Mutating a nanobody against Enhancer of rudimentary homolog

Target, Enhancer of rudimentary homolog: MSHTILLVQPTKRPEGRTYADYESVNECMEGICKMYEEHLKRMDHISPSITYGISQLFDFIDDLADLSCLVYRADIQTYQPYDKDWIKEKIYVLLCWQAQQARK

Starting nanobody, numbered sequentially rather than by an antibody scheme: QVKLQESGGGLVQPGGSLRLSCASSVPISSFNAMGWYRQAPGKQRELVAGIDDKGRTVYADSVKGRFTISRDDAKNTVFLQMNSLTTEDTAVYYCNALLGVLSNGEVYWGQGTQVTVSS

In silico complex, binder last:
Amino acid sequence: MSHTILLVQPTKRPEGRTYADYESVNECMEGICKMYEEHLKRMDHISPSITYGISQLFDFIDDLADLSCLVYRADIQTYQPYDKDWIKEKIYVLLCWQAQQARK
Amino acid sequence: QVKLQESGGGLVQPGGSLRLSCASSVPISSFNAMGWYRQAPGKQRELVAGIDDKGRTVYADSVKGRFTISRDDAKNTVFLQMNSLTTEDTAVYYCNALLGVLSNGEVYWGQGTQVTVSS
């Protein structure tokens, strides 16, 4: 388990910066998916459910002014920063793994 | 039935190149993303590269700058160009395709193709 801090800046305005923390990288990636789902709900108050493809999620990530995370590395006892490209890679892996589990 | 078939693997010397192909029995435009994974003996399967339906790519750090994923929708095929190969790249390479997202998604895998980098 690697404590992970997510840093989000939705627009160019720095006062909109926020953060969240998670117990693991996978929980952080799930948190990003939920953040996008909440964004979709604000845009469509009528629909009881939402569906989206990975490319719509990546569009959302690309449109954020900044998105990064800090992942605790026990071997060097510090947090390592990672950018949007790394985050997209981990989301791809997470979604693929979740699809495999659902086939049970 | 979705079928994915890899080809292009083989034996290559360090510093060499290989190009893998993954042919799909259905239009690849129907998938949200496709990608390449690899598994070396005694290791977990790991993502190498992915490409989404808009052509955006992701790469593992260990292959950035050496490998290039691409797609050709007309041929229903995804490619992995592998340059500057090292012995660390020796693995079975698997193509996959992702349909849907979250717990409602489906993933399809090919049978794998062996890549061996040895002098």

All structures and outcomes here came from computational prediction, and binding was never measured.

1. G35R + G50N lowered predicted affinity sharply relative to the starting design, the first incumbent. In that design, the backbone of Gly35 in CDR1 hydrogen-bonded to target Tyr92, and Gly50 in CDR2 grazed the same residue. The variant could not be placed reliably on the target. Adding side chains at both glycines may have crowded the tyrosine, although their effects could not be separated.

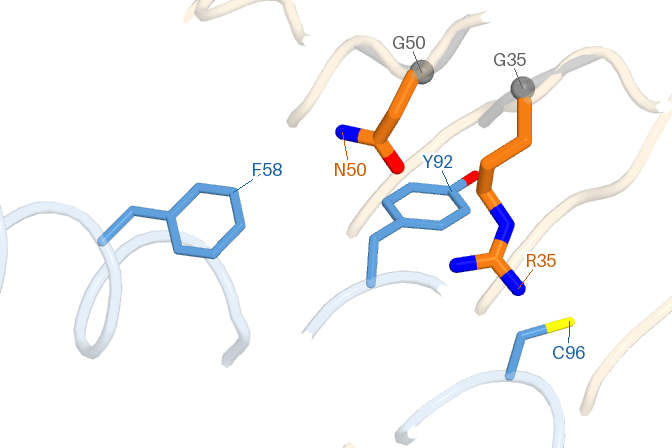
G35R + G50N laid onto the earlier pose near target Phe58, Tyr92 and Cys96, with old side chains gray, new ones orange and target residues blue. The close-ups each come from a single predicted structure, whose polar contacts are dashed; the discussion ignores those that don't recur across predictions.

2. A33L + R56Y underperformed badly in silico. Ala33 in CDR1 had rested against target Tyr92. Arg56 in CDR2 had lain against target Phe58, hydrogen-bonded to the Ser55 backbone and formed salt bridges with Asp59 and Asp62. Tyrosine cannot form those salt bridges, and leucine needs more room than alanine, but without a dependable pose neither explanation could be checked.

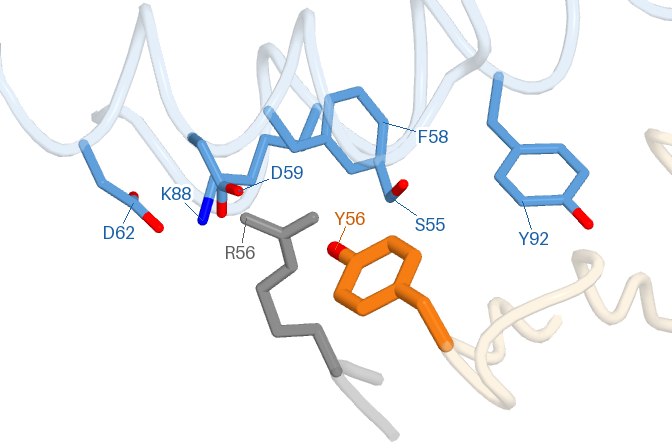
R56Y near target Ser55, Phe58, Asp59 and Asp62.

3. With G35M + R56S, predicted affinity was again far lower, and the model found no convincing binding position. Serine removed the charge and reach that binder Arg56 had offered to target Asp59 and Asp62. This was also another unfavorable variant with a long side chain at binder position 35, suggesting little room there beside target Tyr92.

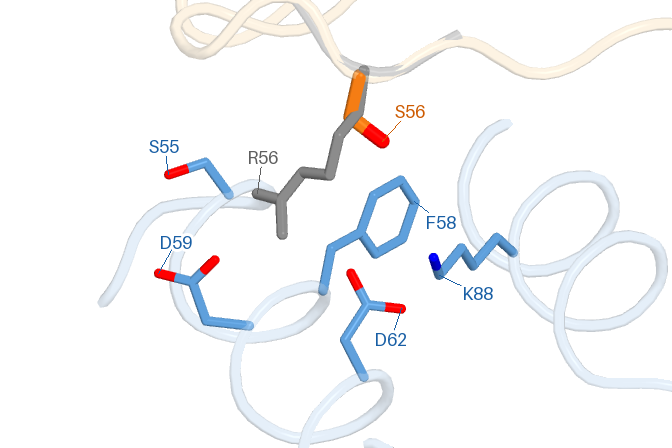
R56S laid onto the earlier pose, with target Ser55, Phe58, Asp59 and Asp62.

4. D52T + L102T greatly increased predicted affinity and became the incumbent. In CDR2, Asp52 had only brushed target Ile54, Ser55 and Phe58, whereas Thr52 nestled against Ile54 and hydrogen-bonded to Ser55. Threonine offers a methyl group and a hydroxyl, which plausibly suited this partly nonpolar patch better than a carboxylate. In CDR3, Thr102 gave up the leucine's contact with target Tyr52. Elsewhere, binder Asn32 gained a hydrogen bond to the target Ile54 backbone, while binder Lys54 lost its salt bridge to target Asp59. The new contacts pointed to binder position 52, but neither mutation was tested alone.

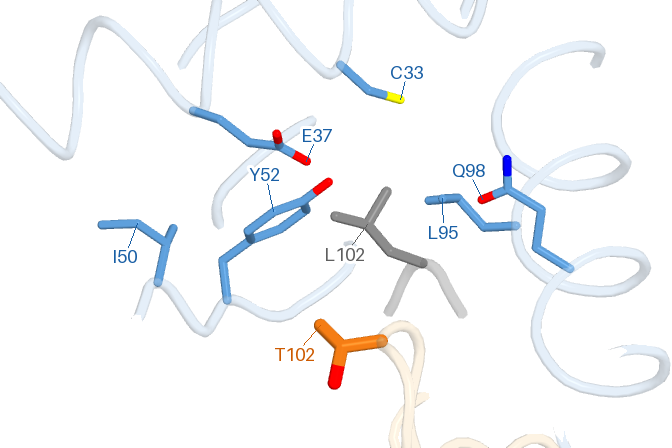
L102T with target Ile50, Tyr52, Leu95 and Gln98.

5. T102Y + V107E, both in CDR3, caused a large decrease in predicted affinity and left the pose uncertain. Thr102 had made only glancing contact with the target, but Val107 had sat against Cys96, Ala99 and Gln100 on a target helix. A charged glutamate was probably a poor match for that largely nonpolar surface, and the tyrosine ring may also have been hard to accommodate.

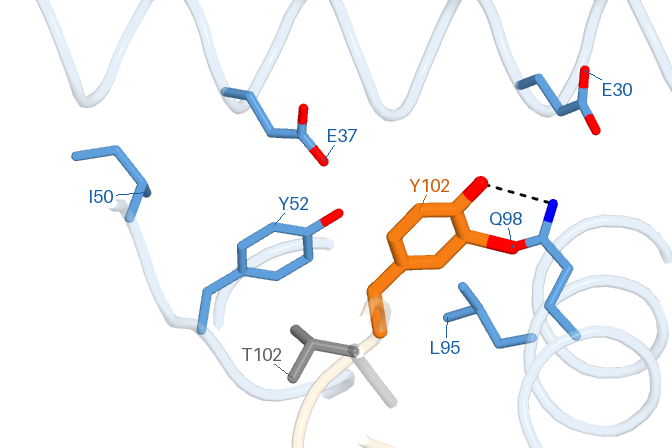
T102Y with target Glu37, Ile50, Tyr52 and Leu95.

6. For N32Q + I51P, predicted affinity was much lower. Gln32 in CDR1 kept the asparagine's hydrogen bond to the target Ile54 backbone, and Pro51 in CDR2 made closer contact with target Phe58 and Tyr92 than isoleucine had. However, neighboring binder Thr52 lost its hold on target Ile54 and Ser55. Proline restricts the backbone and lacks an amide hydrogen, so it may have distorted the start of CDR2.

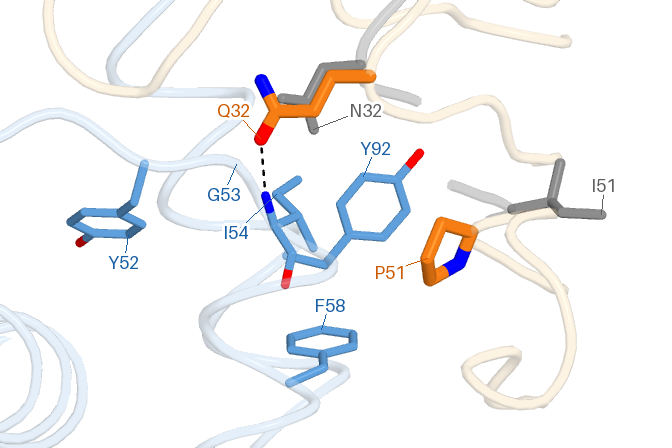
N32Q + I51P with target Gly53, Ile54, Phe58 and Tyr92.

7. R56N + L98V left predicted affinity essentially unchanged, and the incumbent stayed. In CDR3, Val98 touched target Cys96 as leucine had. Asn56 remained against target Phe58 but lost the arginine's salt bridges to Asp59 and Asp62, along with its potentially repulsive approach to Lys88. Binder Lys54 took up pairing with target Asp59. The arginine thus appeared dispensable, perhaps because its neighbor could substitute.

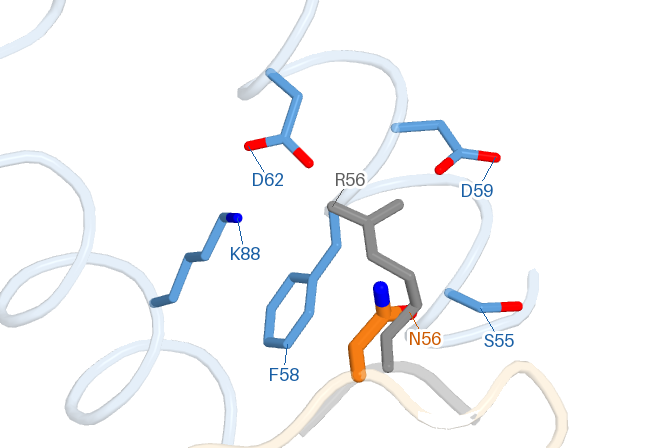
R56N with target Phe58, Asp59, Asp62 and Lys88.

8. N32W + T52N fell far below the incumbent in predicted affinity, and no reliable complex emerged. Binder Asn32 and Thr52 had together held the target's Gly53 to Ser55 stretch, where a loop enters a helix. Tryptophan was much bulkier than the amide it replaced, and asparagine lacked the threonine's methyl group, so either could have spoiled the fit.

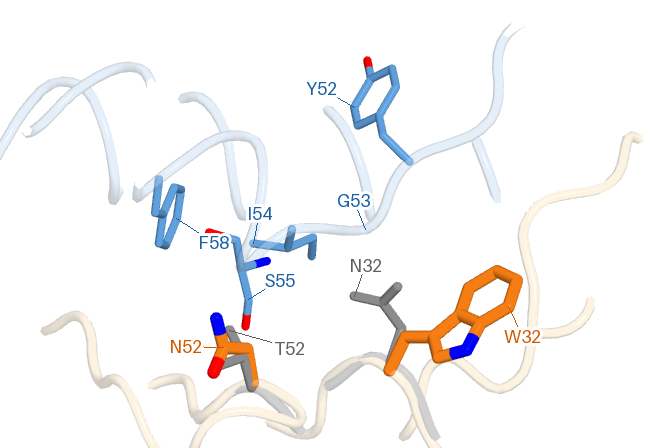
N32W + T52N laid onto the earlier pose, with target Gly53, Ile54, Ser55 and Phe58.

9. A33V + Y59F underperformed in silico. Val33 kept the alanine's contact with target Tyr92 and also reached Ile54, while CDR2 position 59 stayed marginal to target Glu89 with either ring. Binder Thr52 exchanged its contact with target Ile54 for one with Phe58. The branched valine may have displaced its neighbors instead of filling empty space.

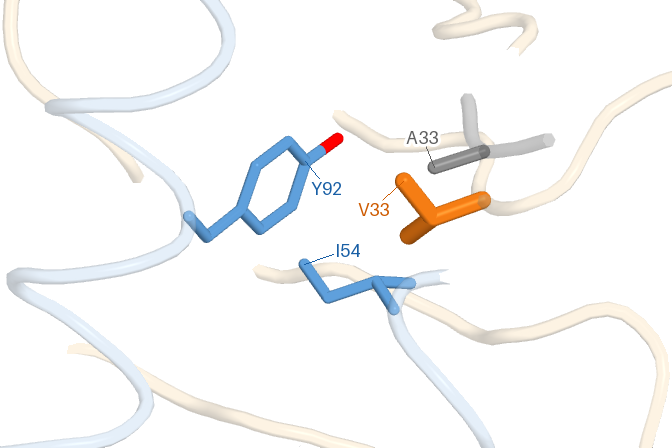
A33V with target Ile54 and Tyr92.

10. Predicted affinity decreased steeply with N32T + G100V. Thr32 preserved the hydrogen bond to the target Ile54 backbone, and Val100 in CDR3 merely skimmed target Thr51 and Tyr52, whereas the glycine had skimmed Ala99. Binder Val101 even gained a backbone hydrogen bond with target Tyr52, although binder Glu106 left target Arg103. These contacts did not explain so large a loss; CDR3 may have needed the glycine's flexibility.

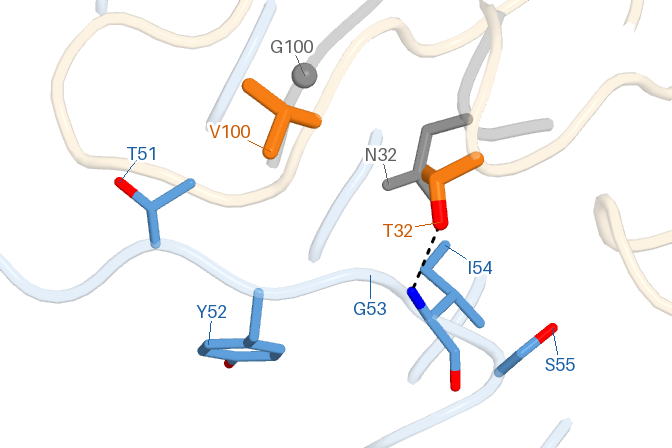
N32T + G100V with target Thr51, Tyr52, Gly53 and Ile54.

11. T52W + E106Y gave a far lower predicted affinity. Trp52 spread across target Ile54, Ser55 and Phe58 but lost the threonine's hydrogen bond, and binder Asp53 and Lys54 also lost their contacts with target Ser55. In CDR3, Tyr106 still lay against target Arg103, now without a complementary charge. The large indole may have wedged CDR2 away from the helix.

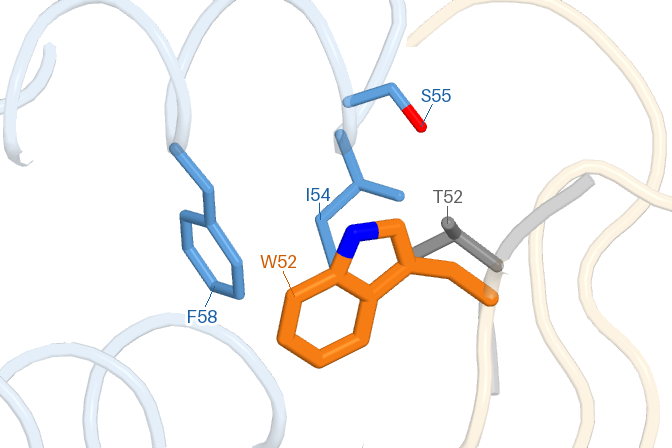
T52W with target Ile54, Ser55 and Phe58.

12. N32V + Y59H underperformed by a wide margin in silico. Binder Val32 had no persistent contact with the target, and its side chain could not replace the asparagine's hydrogen bond to the Ile54 backbone. Binder His59, like the tyrosine, was peripheral to target Glu89, and binder Glu106 lost contact with target Arg103. The missing hydrogen bond may have contributed, but variants that kept it had also fared poorly.

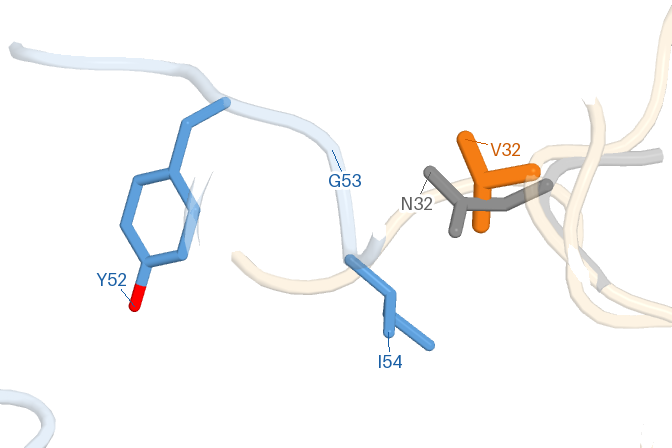
N32V with target Tyr52, Gly53 and Ile54.

13. A33E + G105Q reduced predicted affinity severely, with no trustworthy pose to inspect. Glutamate put a larger, charged side chain where binder Ala33 had met the target Tyr92 ring, a setting likely to penalize buried charge. Gly105 in CDR3 had only grazed target Ala99 and Arg103, but replacing it could have restricted the loop.

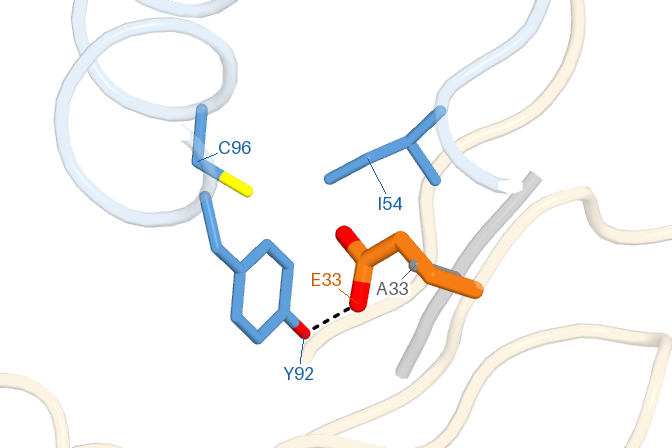
A33E with target Ile54, Tyr92 and Cys96.

14. R56S + S103G outperformed the incumbent in silico and replaced it. Ser56 made only faint contact with target Phe58, shedding both the arginine's salt bridges and its proximity to target Lys88. Binder Lys54 paired with target Asp59 instead. Gly103 in CDR3, like the serine, hardly met target Ala102, but neighboring binder Thr102 gained a hydrogen bond to the target Tyr52 backbone, perhaps through added loop flexibility. Binder Asn32 lost its hydrogen bond. R56S had also appeared in variant 3, so that loss probably reflected G35M or the different background.

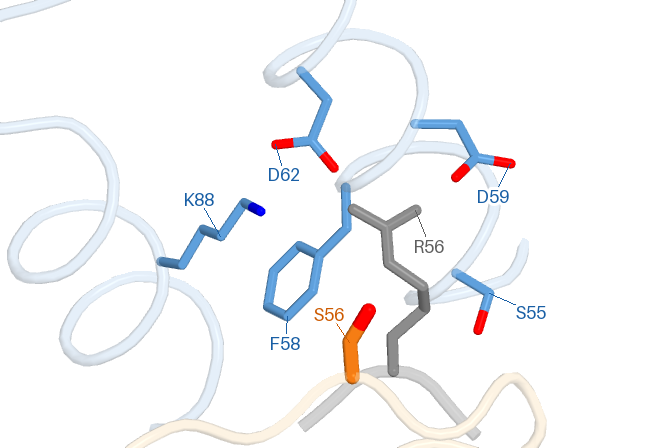
R56S with target Phe58, Asp59, Asp62 and Lys88.

15. Predicted affinity increased with G50M + T102I, which became the incumbent. Met50 lay against target Phe58 and Tyr92, where glycine had offered almost nothing. Ile102 lost the threonine's side-chain hydrogen bond but retained the backbone-to-backbone bond with target Tyr52, and extended its contacts to Gly53, Leu57 and Leu95. Framework Tyr37 of the binder also engaged target Tyr92 and Val93. Both new side chains appeared to cover nonpolar surface, though their shares of the gain were unresolved.

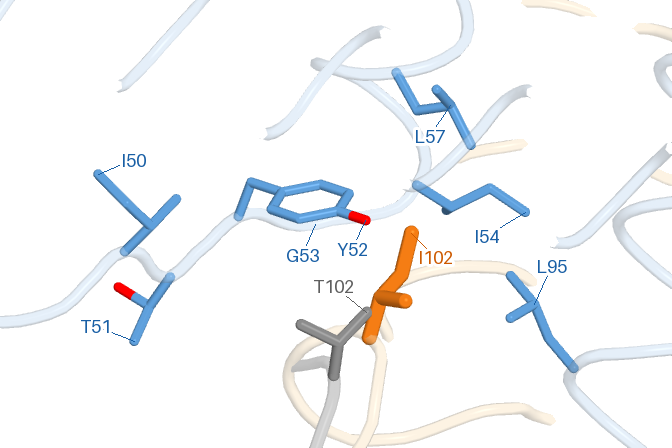
T102I with target Tyr52, Gly53, Leu57 and Leu95.

16. With N32Q + N96M, predicted affinity was lower. Gln32 hydrogen-bonded to the target Ile54 backbone, which the asparagine now scarcely reached. Met96 in CDR3 contacted target Tyr92 and Cys96 but lost the asparagine's hydrogen bond to the tyrosine, and the bond from the binder Gly35 backbone disappeared too. Extra nonpolar contact apparently did not compensate for depriving Tyr92 of these polar partners.

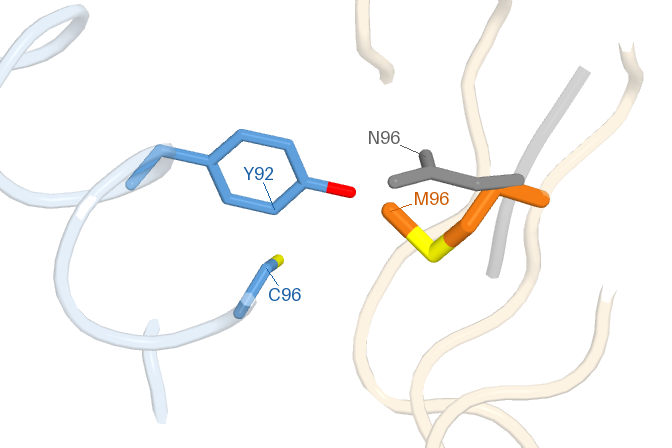
N96M with target Tyr92 and Cys96.

17. A33G + M50G decreased predicted affinity. Both binder glycines made only slight contact with target Tyr92, and the methionine's contact with target Phe58 was gone. Binder Gly35 and Tyr37 also let go of target Tyr92, although binder Asn32 regained target Gly53 and Ile54. The result was consistent with the removed side chains having helped enclose the tyrosine.

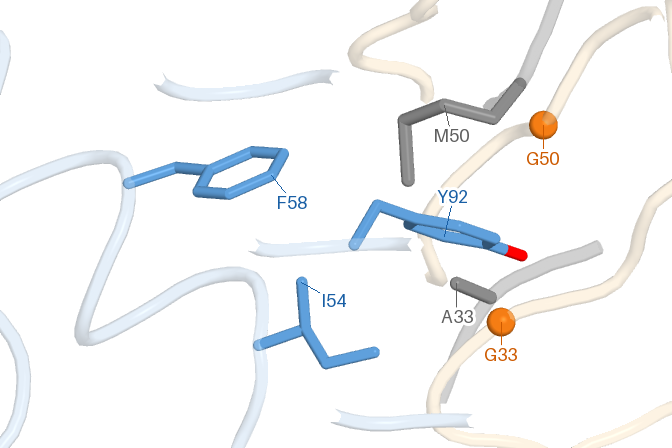
A33G + M50G with target Ile54, Phe58 and Tyr92.

18. A33S + T52A underperformed in silico. Binder Ser33 still touched target Tyr92, but binder Ala52 lost the threonine's hydrogen bond to target Ser55 and its contact with Phe58. Binder Leu98 also drew away from target Tyr92 and Leu95. Alanine seemed to offer too little at position 52, although the more polar serine at 33 may have contributed.

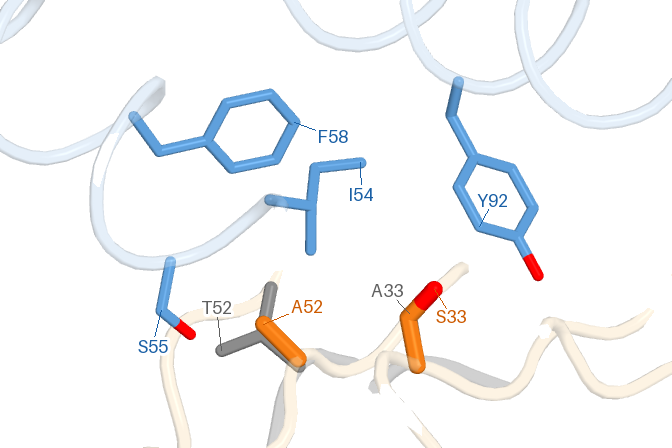
A33S + T52A with target Ile54, Ser55, Phe58 and Tyr92.

Variant 15 was the best overall, with a confidently modelled interface and a predicted affinity far above that of the starting design. It differed from the start by G50M + D52T + R56S + L102I + S103G.

Final nanobody: QVKLQESGGGLVQPGGSLRLSCASSVPISSFNAMGWYRQAPGKQRELVAMITDKGSTVYADSVKGRFTISRDDAKNTVFLQMNSLTTEDTAVYYCNALLGVIGNGEVYWGQGTQVTVSS

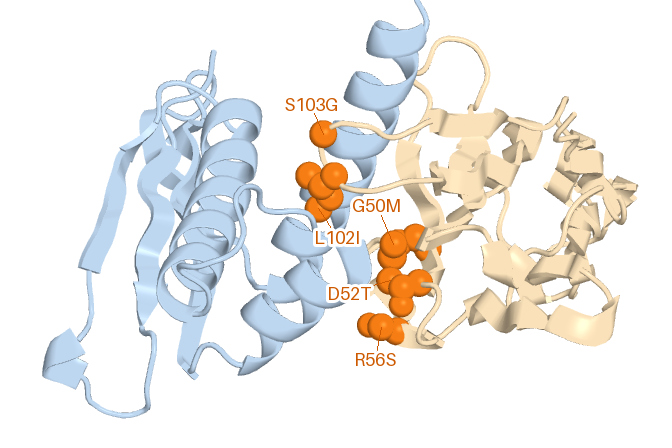
The final complex, with the target pale blue, the binder pale orange and side chains that differ from the start shown as orange spheres.

The predictions favored a binder that enclosed target Tyr92. Binder Ala33, Tyr37, Leu47, Met50 and Leu98 supplied close nonpolar contact, while Asn96 and the Gly35 backbone supplied hydrogen bonds. At target Ser55 and Phe58, the preferred residue was a compact, hydroxyl-bearing Thr52, supported by binder Asp53 bonding to Ser55 and binder Lys54 pairing with target Asp59. A small polar residue sufficed at binder position 56. In CDR3, the predictions favored aliphatic side chains: Ile102 against target Tyr52, Leu57 and Leu95, and Val107 against target Cys96, Ala99 and Gln100.

The predictions disfavored variants with long side chains at binder position 35, proline at 51, a negative charge at 33 or 107, aromatic bulk at 52 or 102, or replacements for Gly100 and Gly105. Every variant that replaced binder Asn32 or Ala33 also underperformed in silico. Because mutations always came in pairs, these preferences remained inferences, but together they favored filling nonpolar gaps with moderately sized side chains while preserving the hydrogen bonds to target Tyr92 and Ser55.